# Designing an antibody Fv against a Hyphomicrobiales DNA-binding protein

Target, a DNA-binding protein from Hyphomicrobiales: MGASNSLPVLIDEKDAAGRLGLSPRTLQAWRVSGGGPIYRKIGRRVAYAVEDLAVFVNAGVRTNTSEGVR

Starting Fv, numbered sequentially along each chain: VH: EVQLQQSGAELVRPGALVKLSCKASGFTFTDYLMHWVKQRPEQGLEWIGRINPGEGVIIYDPKFQGKASITADTSSNTAYLQLSSLTSEDTAVYYCARVSLRGRGGPMDYWGQGTSVTVSS VL: DIQMTQSPASLSVSVGETVTITCRASENIYKLLAWYQQKQGKSPQLLVYAADKLADGVPSRFSGSGSGTQYSLKINSLQSEDFGNYYCQHGNLIPPFTFGGGTKLEIK

Co-folded model of the target and the binder:
């Protein structure tokens, strides 16, 4: 079963923000508000899987606090 | 209506510097990333880099680091591409294109009309 | 850097035929793939985003498919207005956001 040829690629908040064209402050705010990409805690650190960032980018903005979306 | 209006054609000498503009209207400028793309005659498309005008975050293809400088002015809704130390390799059409910060897989969903730059000695 | 290998480089086909253009990425791009059409003398126009979703106004004879590293654009029942160049591009997660080499589609 080659469901993953490798483990999920995890990147830190700074790298994740850069890939999305955002500052880390925006990701931090989204973790509080709940509208951003899925993140993971590994111990005390926050990390993002590249796959989860791709899901976020592909899904569009439907989970923001303002939700006008549907 | 969405528009990306690019500045006019440039005829310049080797070693010179040129600054191209891309003025946005019909959408919220800071909701989009602005990308720049190069197309040499009879060649494919080359990605140069992008800017987030609202946050000031900029990324370049390493091949264009030092050649290209991307900026934006949110008061005029305009993105800029500056090209320095021009050579014949820089002769091309340069496009700006927008990418929504909000999903859809990151496509360039609207392109400017292109600016032709000709470098001749 | 992610390399995008697009094939074929050119096709010469008749109106009414079905064509398929392929694009291979050097690593998984998670369906962050777009297809663009560029007619001579014009800017590129978005055809397909997210690998398989049609942009607004694009005729249903166009379709995209694929996942992982392998992607395709299919044009059913080719029309005379479909000739031109086609490019794939991977999304905005792993810069540089490179394009495929292009496919020139000529109507015979």
């Amino acid at each position: 079963m080659g469901a993953s040829n490798s483990l999920p690629v995890l990147i830190d908040e700074k790298d994740a923000a850069g890939r999305l064209g955002l500052s880390p402050r925006t990701l931090q705010a989204w973790r509080v508000s709940g509208g951003g990409p899925i993140y993971r805690k590994i111990g005390r650190r926050v990390a993002y899987a590249v796959e989860d960032l791709a899901v976020f980018v592909n899904a569009g903005v439907r989970t923001n606090t303002s939700e006008g979306v549907r | 209506e969405v528009q990306l209006q690019q500045s006019g054609a440039e005829l310049v000498r080797p070693g010179a510097l040129v600054k191209l503009s891309c003025k946005a209207s019909g959408f919220t400028f800071t909701d989009y990333l602005m990308h720049w793309v190069k197309q040499r005659p009879e060649q494919g498309l080359e990605w140069i880099g992008r800017i987030n005008p609202g946050e000031g975050v900029i990324i370049y293809d390493p091949k264009f680091q030092g050649k290209a400088s991307i900026t934006a002015d949110t008061s005029s809704n305009t993105a800029y591409l500056q090209l320095s130390s021009l050579t014949s390799e820089d002769t091309a059409v340069y496009y700006c294109a927008r990418v929504s910060l909000r999903g859809r897989g990151g496509p360039m969903d609207y392109w400017g009309q292109g600016t032709s730059v000709t470098v001749s000695s | 850097d992610i390399q995008m290998t697009q094939s074929p480089a050119s096709l010469s086909v008749s109106v009414g035929e079905t064509v398929t253009i392929t694009c291979r990425a050097s690593e998984n791009i998670y369906k962050l793939l777009a297809w663009y059409q560029q007619k001579q003398g014009k800017s590129p126009q978005l055809l397909v985003y997210a690998a398989d979703k049609l942009a607004d106004g694009v005729p249903s004879r166009f379709s995209g498919s694929g996942s992982g590293t392998q992607y395709s654009l299919k044009i059913n029942s080719l029309q005379s207005e479909d000739f031109g160049n086609y490019y794939c591009q991977h999304g905005n997660l792993i810069p540089p956001f490179t394009f495929g080499g292009g496919t020139k589609l000529e109507i015979k």

Every structure and effect on binding described here comes from computation rather than experiment.

## Round 1

Problem: What does VH R50Y/G105Y do?

Solution: Predicted affinity decreases. In the starting baseline, R50 in CDR-H2 hydrogen-bonds to the backbone of target G18 and R19, while G105 in CDR-H3 bonds backbone to backbone with target V57. The variant cannot be placed reliably. Either tyrosine could disrupt these close approaches.

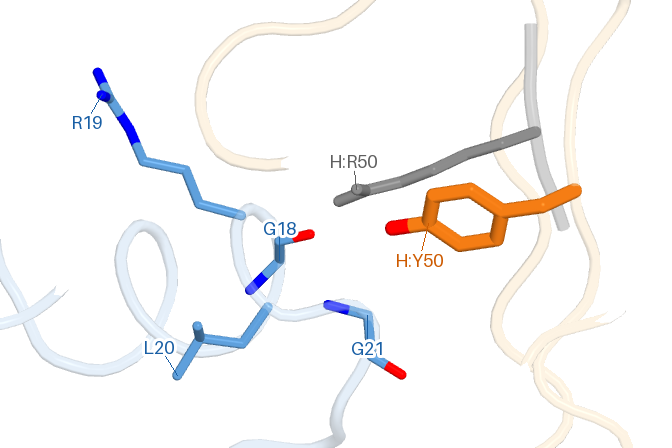
VH R50Y beside target G18–G21, with the old side chain gray, the new one orange and target residues blue. Throughout, dashed lines are the polar contacts of just the one model drawn; a bond that most other predictions lack is treated as absent in the text.

## Round 2

Problem: How does VH R104K/G106S, in CDR-H3, fare?

Solution: Predicted affinity is about unchanged, and the baseline stays. Lysine keeps the positive charge, but the backbone hydrogen bond to target V57 gives way to glancing contact with V57–A59. VH S106, like the glycine, only grazes target V57.

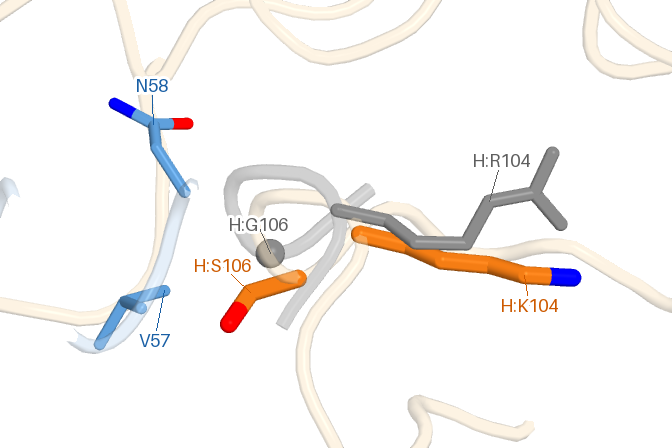
VH R104K/G106S beside target V57 and N58.

## Round 3

Problem: What follows from VL L32V/N92H?

Solution: The modelled interface improves, and both mutations enter the baseline. The smaller valine in CDR-L1 retains leucine's hydrophobic contacts with target A54 and V57. In CDR-L3, position 92 trades a faint contact with target R19 for one with V50. These small differences do not clearly explain the gain.

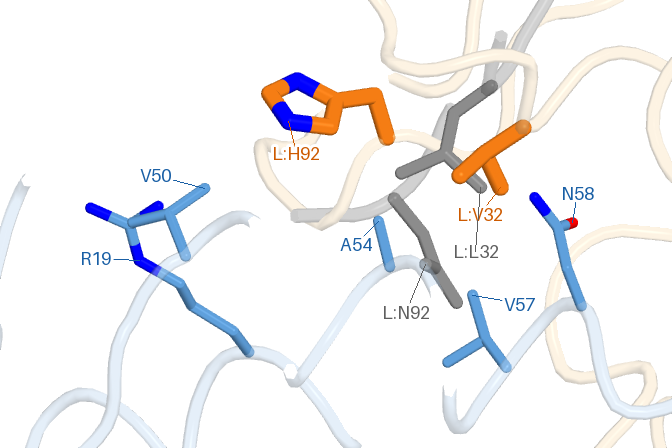
VL L32V/N92H with target R19, V50, A54 and V57.

## Round 4

Problem: How does VH R50Q with VL Y49E compare with the baseline?

Solution: It is much less likely to bind, by the model, and finds no dependable orientation. Glutamine may be too short to reproduce arginine's bonds to target G18 and R19. Meanwhile, glutamate puts a charge where the VL framework tyrosine rested against target G60.

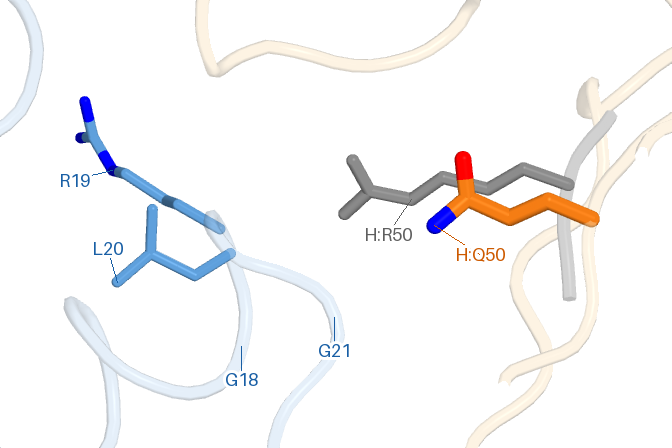
VH R50Q near target G18–G21.

## Round 5

Problem: What is the effect of VH F27Y/L33V, in CDR-H1?

Solution: The pair is predicted to destabilize the complex. Neither residue at VH 27 touches the target consistently. VH L33 lies against target G21, a contact valine loses. Because glycine offers no side chain, reaching it probably takes a longer partner.

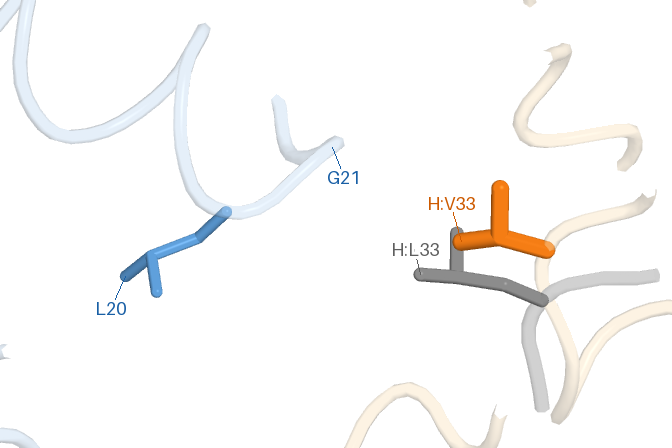
VH L33V with target L20 and G21.

## Round 6

Problem: What happens with VH R50L and VL H92Y?

Solution: Predicted affinity decreases sharply, and no convincing complex emerges. Leucine's side chain cannot donate hydrogen bonds to target G18 and R19. VL H92 only brushed target V50, so losing arginine seems the likelier cause, though tyrosine's bulk may contribute.

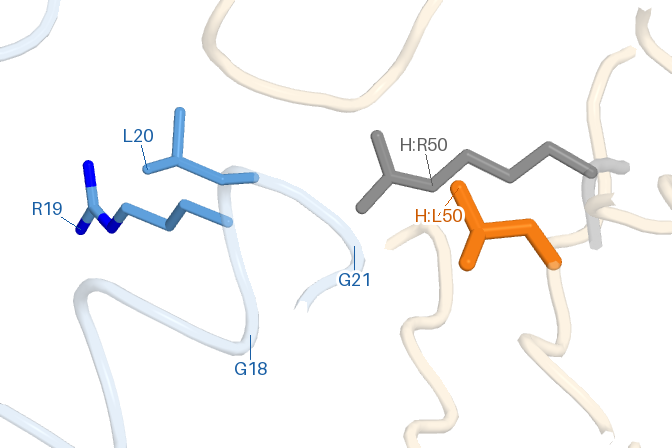
VH R50L beside target G18–G21.

## Round 7

Problem: How does VL Y49W/L93Q perform?

Solution: The modelled interface deteriorates. Framework position 49 moves its contact from target G60 to N58. In CDR-L3, glutamine still meets target R19 and L53, and neighboring VL I94 gains contact with that arginine. A polar amide may suit target L53 less well than leucine does, but the tryptophan could also be responsible.

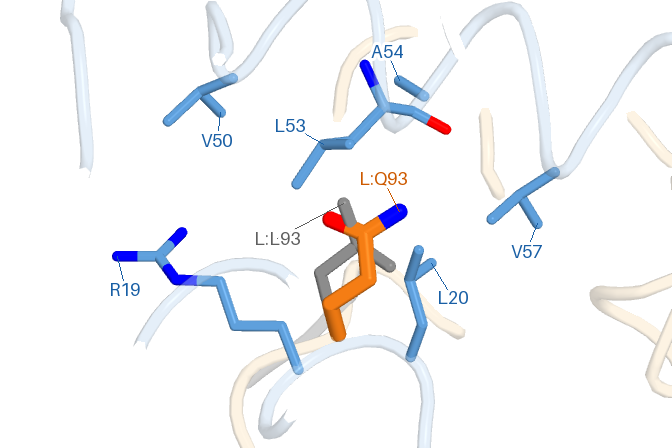
VL L93Q with target R19, L53 and A54.

## Round 8

Problem: What does pairing VH N52D with VL L93M do?

Solution: The variant is expected to be a much weaker binder, and its placement is uncertain. N52 in CDR-H2 hydrogen-bonds to the backbone of target G21; if it acts as the donor, aspartate cannot substitute. Methionine preserves the hydrophobic character that VL L93 presented to target R19 and L53, so it appears the milder change.

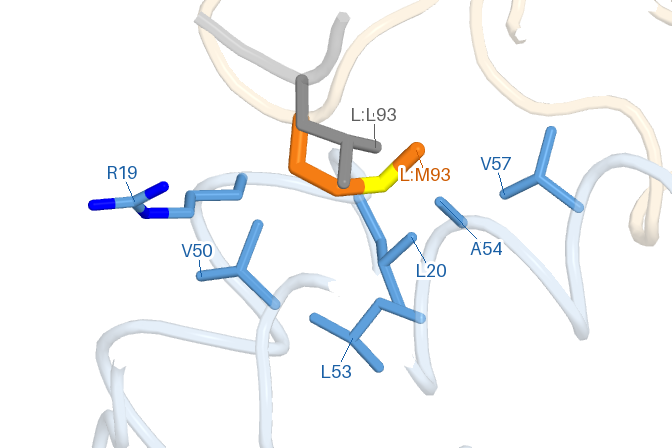
VL L93M with target R19, L53 and A54.

## Round 9

Problem: What comes of VH L33E/N52D?

Solution: Predicted affinity decreases greatly, leaving no trustworthy structure. Both original residues engage target G21, one through packing and one through a hydrogen bond. Two carboxylates here would probably be costly to bury and could repel each other.

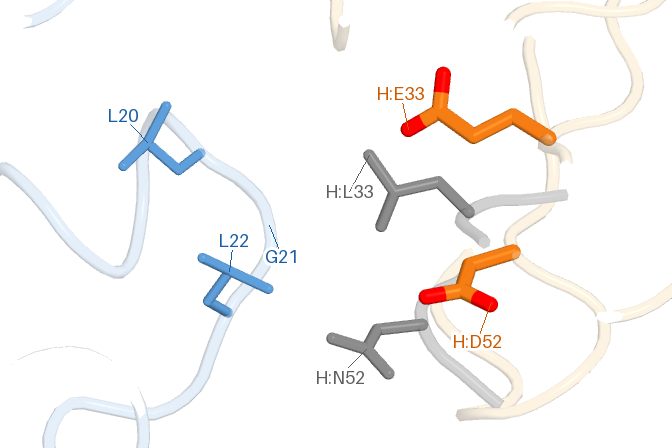
VH L33E/N52D beside target L20, G21 and L22.

## Round 10

Problem: How does VH R50Y with VL A50V fare?

Solution: It is far less likely to bind, by the model, and lacks a reliable arrangement. Tyrosine presumably cannot mimic arginine's bonds to target G18 and R19, while valine in CDR-L2 adds bulk where alanine met target N58.

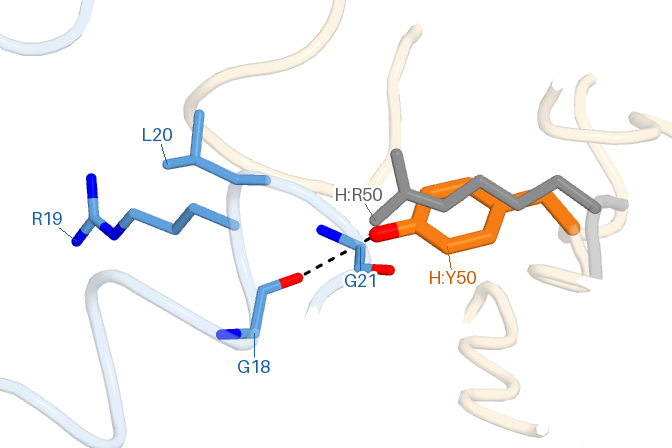
VH R50Y near target G18–G21.

## Round 11

Problem: What results from VH R98S with VL Y30M?

Solution: Predicted affinity holds roughly level, so the baseline stays. VH 98 makes no lasting target contact either way. Methionine in CDR-L1 loses target V50 but keeps E51, A54 and the backbone-mediated bond to N58. As the Fv shifts, VH R104 gains target F56, VH R102 leaves target W30, and VH G105 loses its bond to target V57. These changes may offset one another.

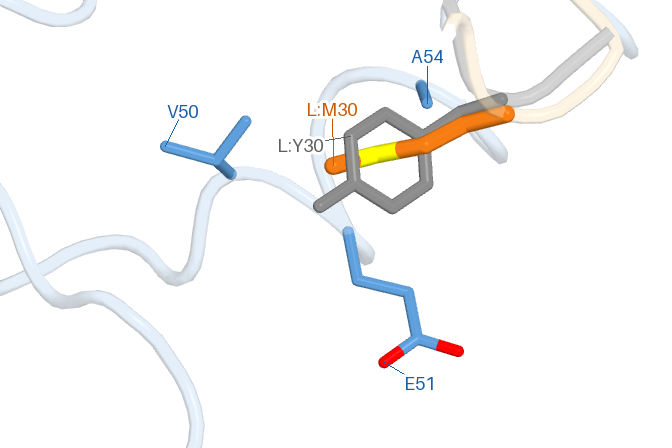
VL Y30M with target V50, E51 and A54.

## Round 12

Problem: What does VH G103M/R104K do?

Solution: It is predicted to stabilize the complex and becomes the baseline. Glycine only skimmed target F56 and V57, whereas methionine reaches R70. Arginine lay against target G60; lysine meets N58, A59, V69 and R70, bonding backbone to backbone with the last.

The Fv repositions: VH V57 gains target L22, VH L101 bonds to target V61, and VH R102 swaps target W30 for E67, while VL K31 and A50 release target N58. The benefit may come from this wider rearrangement of CDR-H3 contacts.

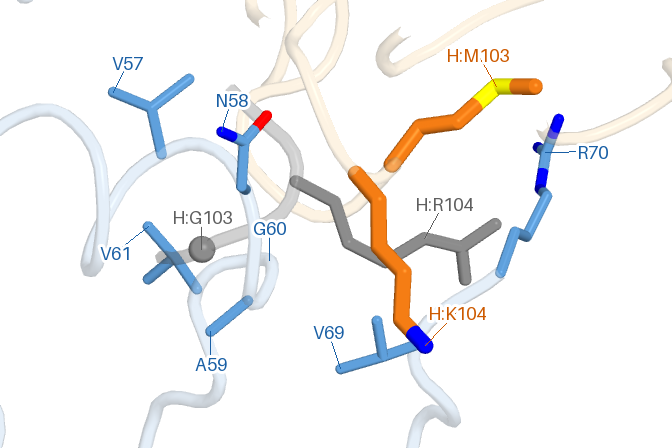
VH G103M/R104K with target V57–V61, V69 and R70.

## Round 13

Problem: How does VH L101V/R102T, in CDR-H3, compare?

Solution: The modelled interface deteriorates severely. Valine keeps target L22 but loses both packing and the backbone bond with V61. Threonine gives up arginine's hydrogen bond to target T63 and salt bridge to E67. VL K31 and A50 regain target N58, but VH K104 leaves target N58 and A59, and VH V57 leaves target L22. Together, the mutations appear to undo much of the preceding rearrangement.

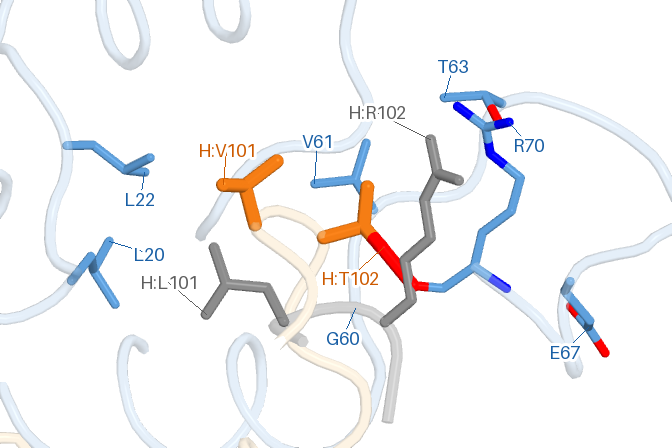
VH L101V/R102T with target L22, V61, T63 and E67.

## Round 14

Problem: What follows from VH R102Y with VL P95S?

Solution: Predicted affinity decreases steeply. Tyrosine rests against target V61 and T63, replacing arginine's polar links to T63 and E67. Serine in CDR-L3 loses proline's contact with target R19 and may loosen that loop. Either change could matter.

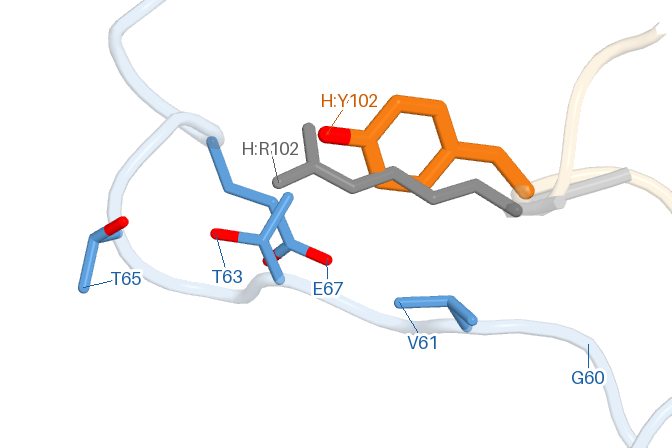
VH R102Y with target V61, T63 and E67.

## Round 15

Problem: What happens with VH R102K and VL Y30I?

Solution: A far weaker binder is expected, with no well-defined placement. Lysine retains the charge that paired with target E67, so that charge is not sufficient. Branched isoleucine may fit poorly where tyrosine covered target V50, E51 and A54, but the cause is unresolved.

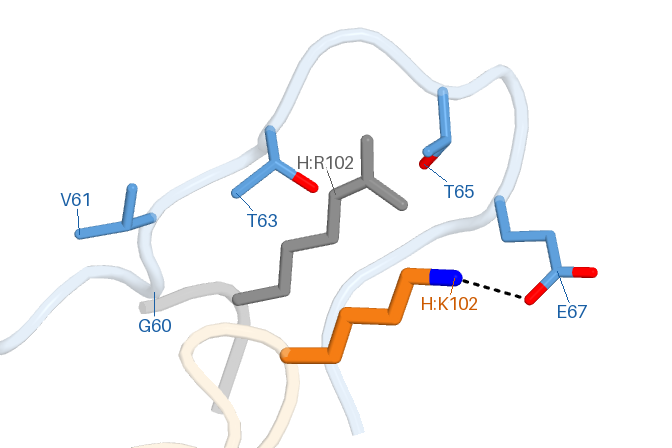
VH R102K with target V61, T63 and E67.

## Round 16

Problem: What is the effect of VH N52K/G105F?

Solution: The pair is predicted to destabilize the complex greatly, and the Fv's position becomes uncertain. The original residues hydrogen-bond to the target backbone at G21 and V57, respectively. Larger side chains plausibly crowd these sites.

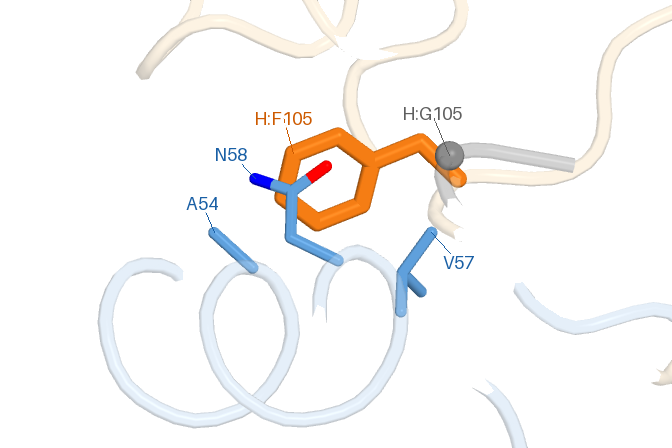
VH G105F, laid onto the baseline's pose, with target A54, V57 and N58.

## Round 17

Problem: How does VH L33M/R102V perform?

Solution: Predicted affinity increases, and both mutations join the baseline. Long, flexible methionine maintains the contact with target G21. Valine only grazes target G60, V61 and T63, surrendering the T63 hydrogen bond and E67 salt bridge. The contacts do not explain the gain, but they suggest that losing those bonds was not, by itself, the trouble in rounds 13–15.

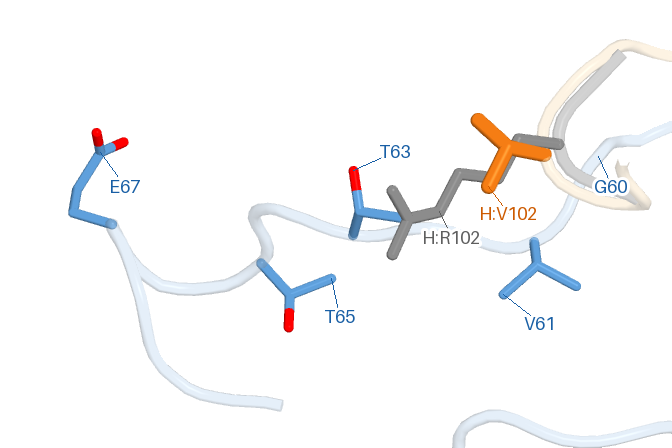
VH R102V with target G60, V61, T63 and E67.

## Round 18

Problem: What does VL K31V/L93I do?

Solution: Predicted affinity is essentially unchanged, and the baseline stays. In CDR-L1, both lysine and valine merely brush target N58. Isoleucine preserves leucine's hydrophobic contacts with target L53 and A54, and its backbone still bonds to target R19.

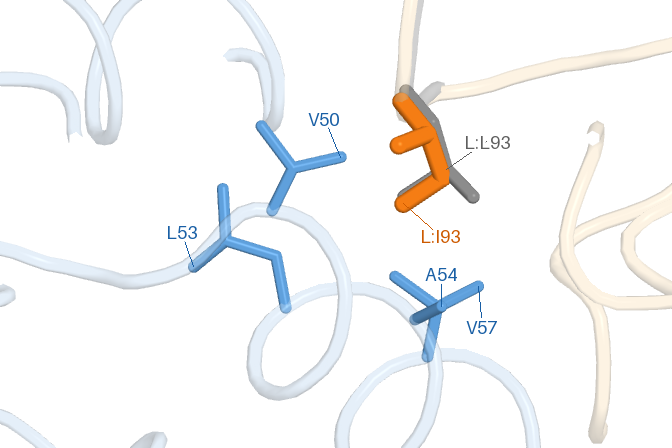
VL L93I with target V50, L53, A54 and V57.

## What the predictions favor

The best design comes from round 17, carries VH L33M/R102V/G103M/R104K and VL L32V/N92H, and is expected to be a much stronger binder than the starting Fv.

Final sequence: VH: EVQLQQSGAELVRPGALVKLSCKASGFTFTDYMMHWVKQRPEQGLEWIGRINPGEGVIIYDPKFQGKASITADTSSNTAYLQLSSLTSEDTAVYYCARVSLVMKGGPMDYWGQGTSVTVSS VL: DIQMTQSPASLSVSVGETVTITCRASENIYKVLAWYQQKQGKSPQLLVYAADKLADGVPSRFSGSGSGTQYSLKINSLQSEDFGNYYCQHGHLIPPFTFGGGTKLEIK

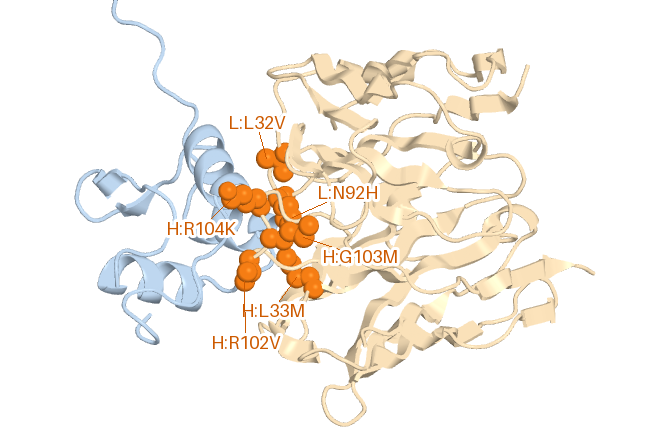
The final complex, with the target pale blue, the binder pale orange and side chains that differ from the start as orange spheres.

Because mutations come in pairs, preferences at single positions are inferences. Along target G18–T26, the predictions favor hydrogen bonding from VH R50, N52 and E55, with a long hydrophobic residue, leucine or methionine, at VH 33 against target G21.

On the target's V50–N58 helix, they favor largely nonpolar packing: tyrosine or methionine at VL 30, valine at VL 32 alongside H92, and leucine or isoleucine at VL 93. Nearby, VL P95 rests against target R19.

In CDR-H3, they favor backbone bonds from L101 to target V61 and from G105 to target V57, together with the M103/K104 pair. A salt bridge from VH 102 appears optional.

They disfavor replacing VH R50 or N52, shortening or charging VH 33, adding an aromatic ring at VH 105, and making VL 93 polar.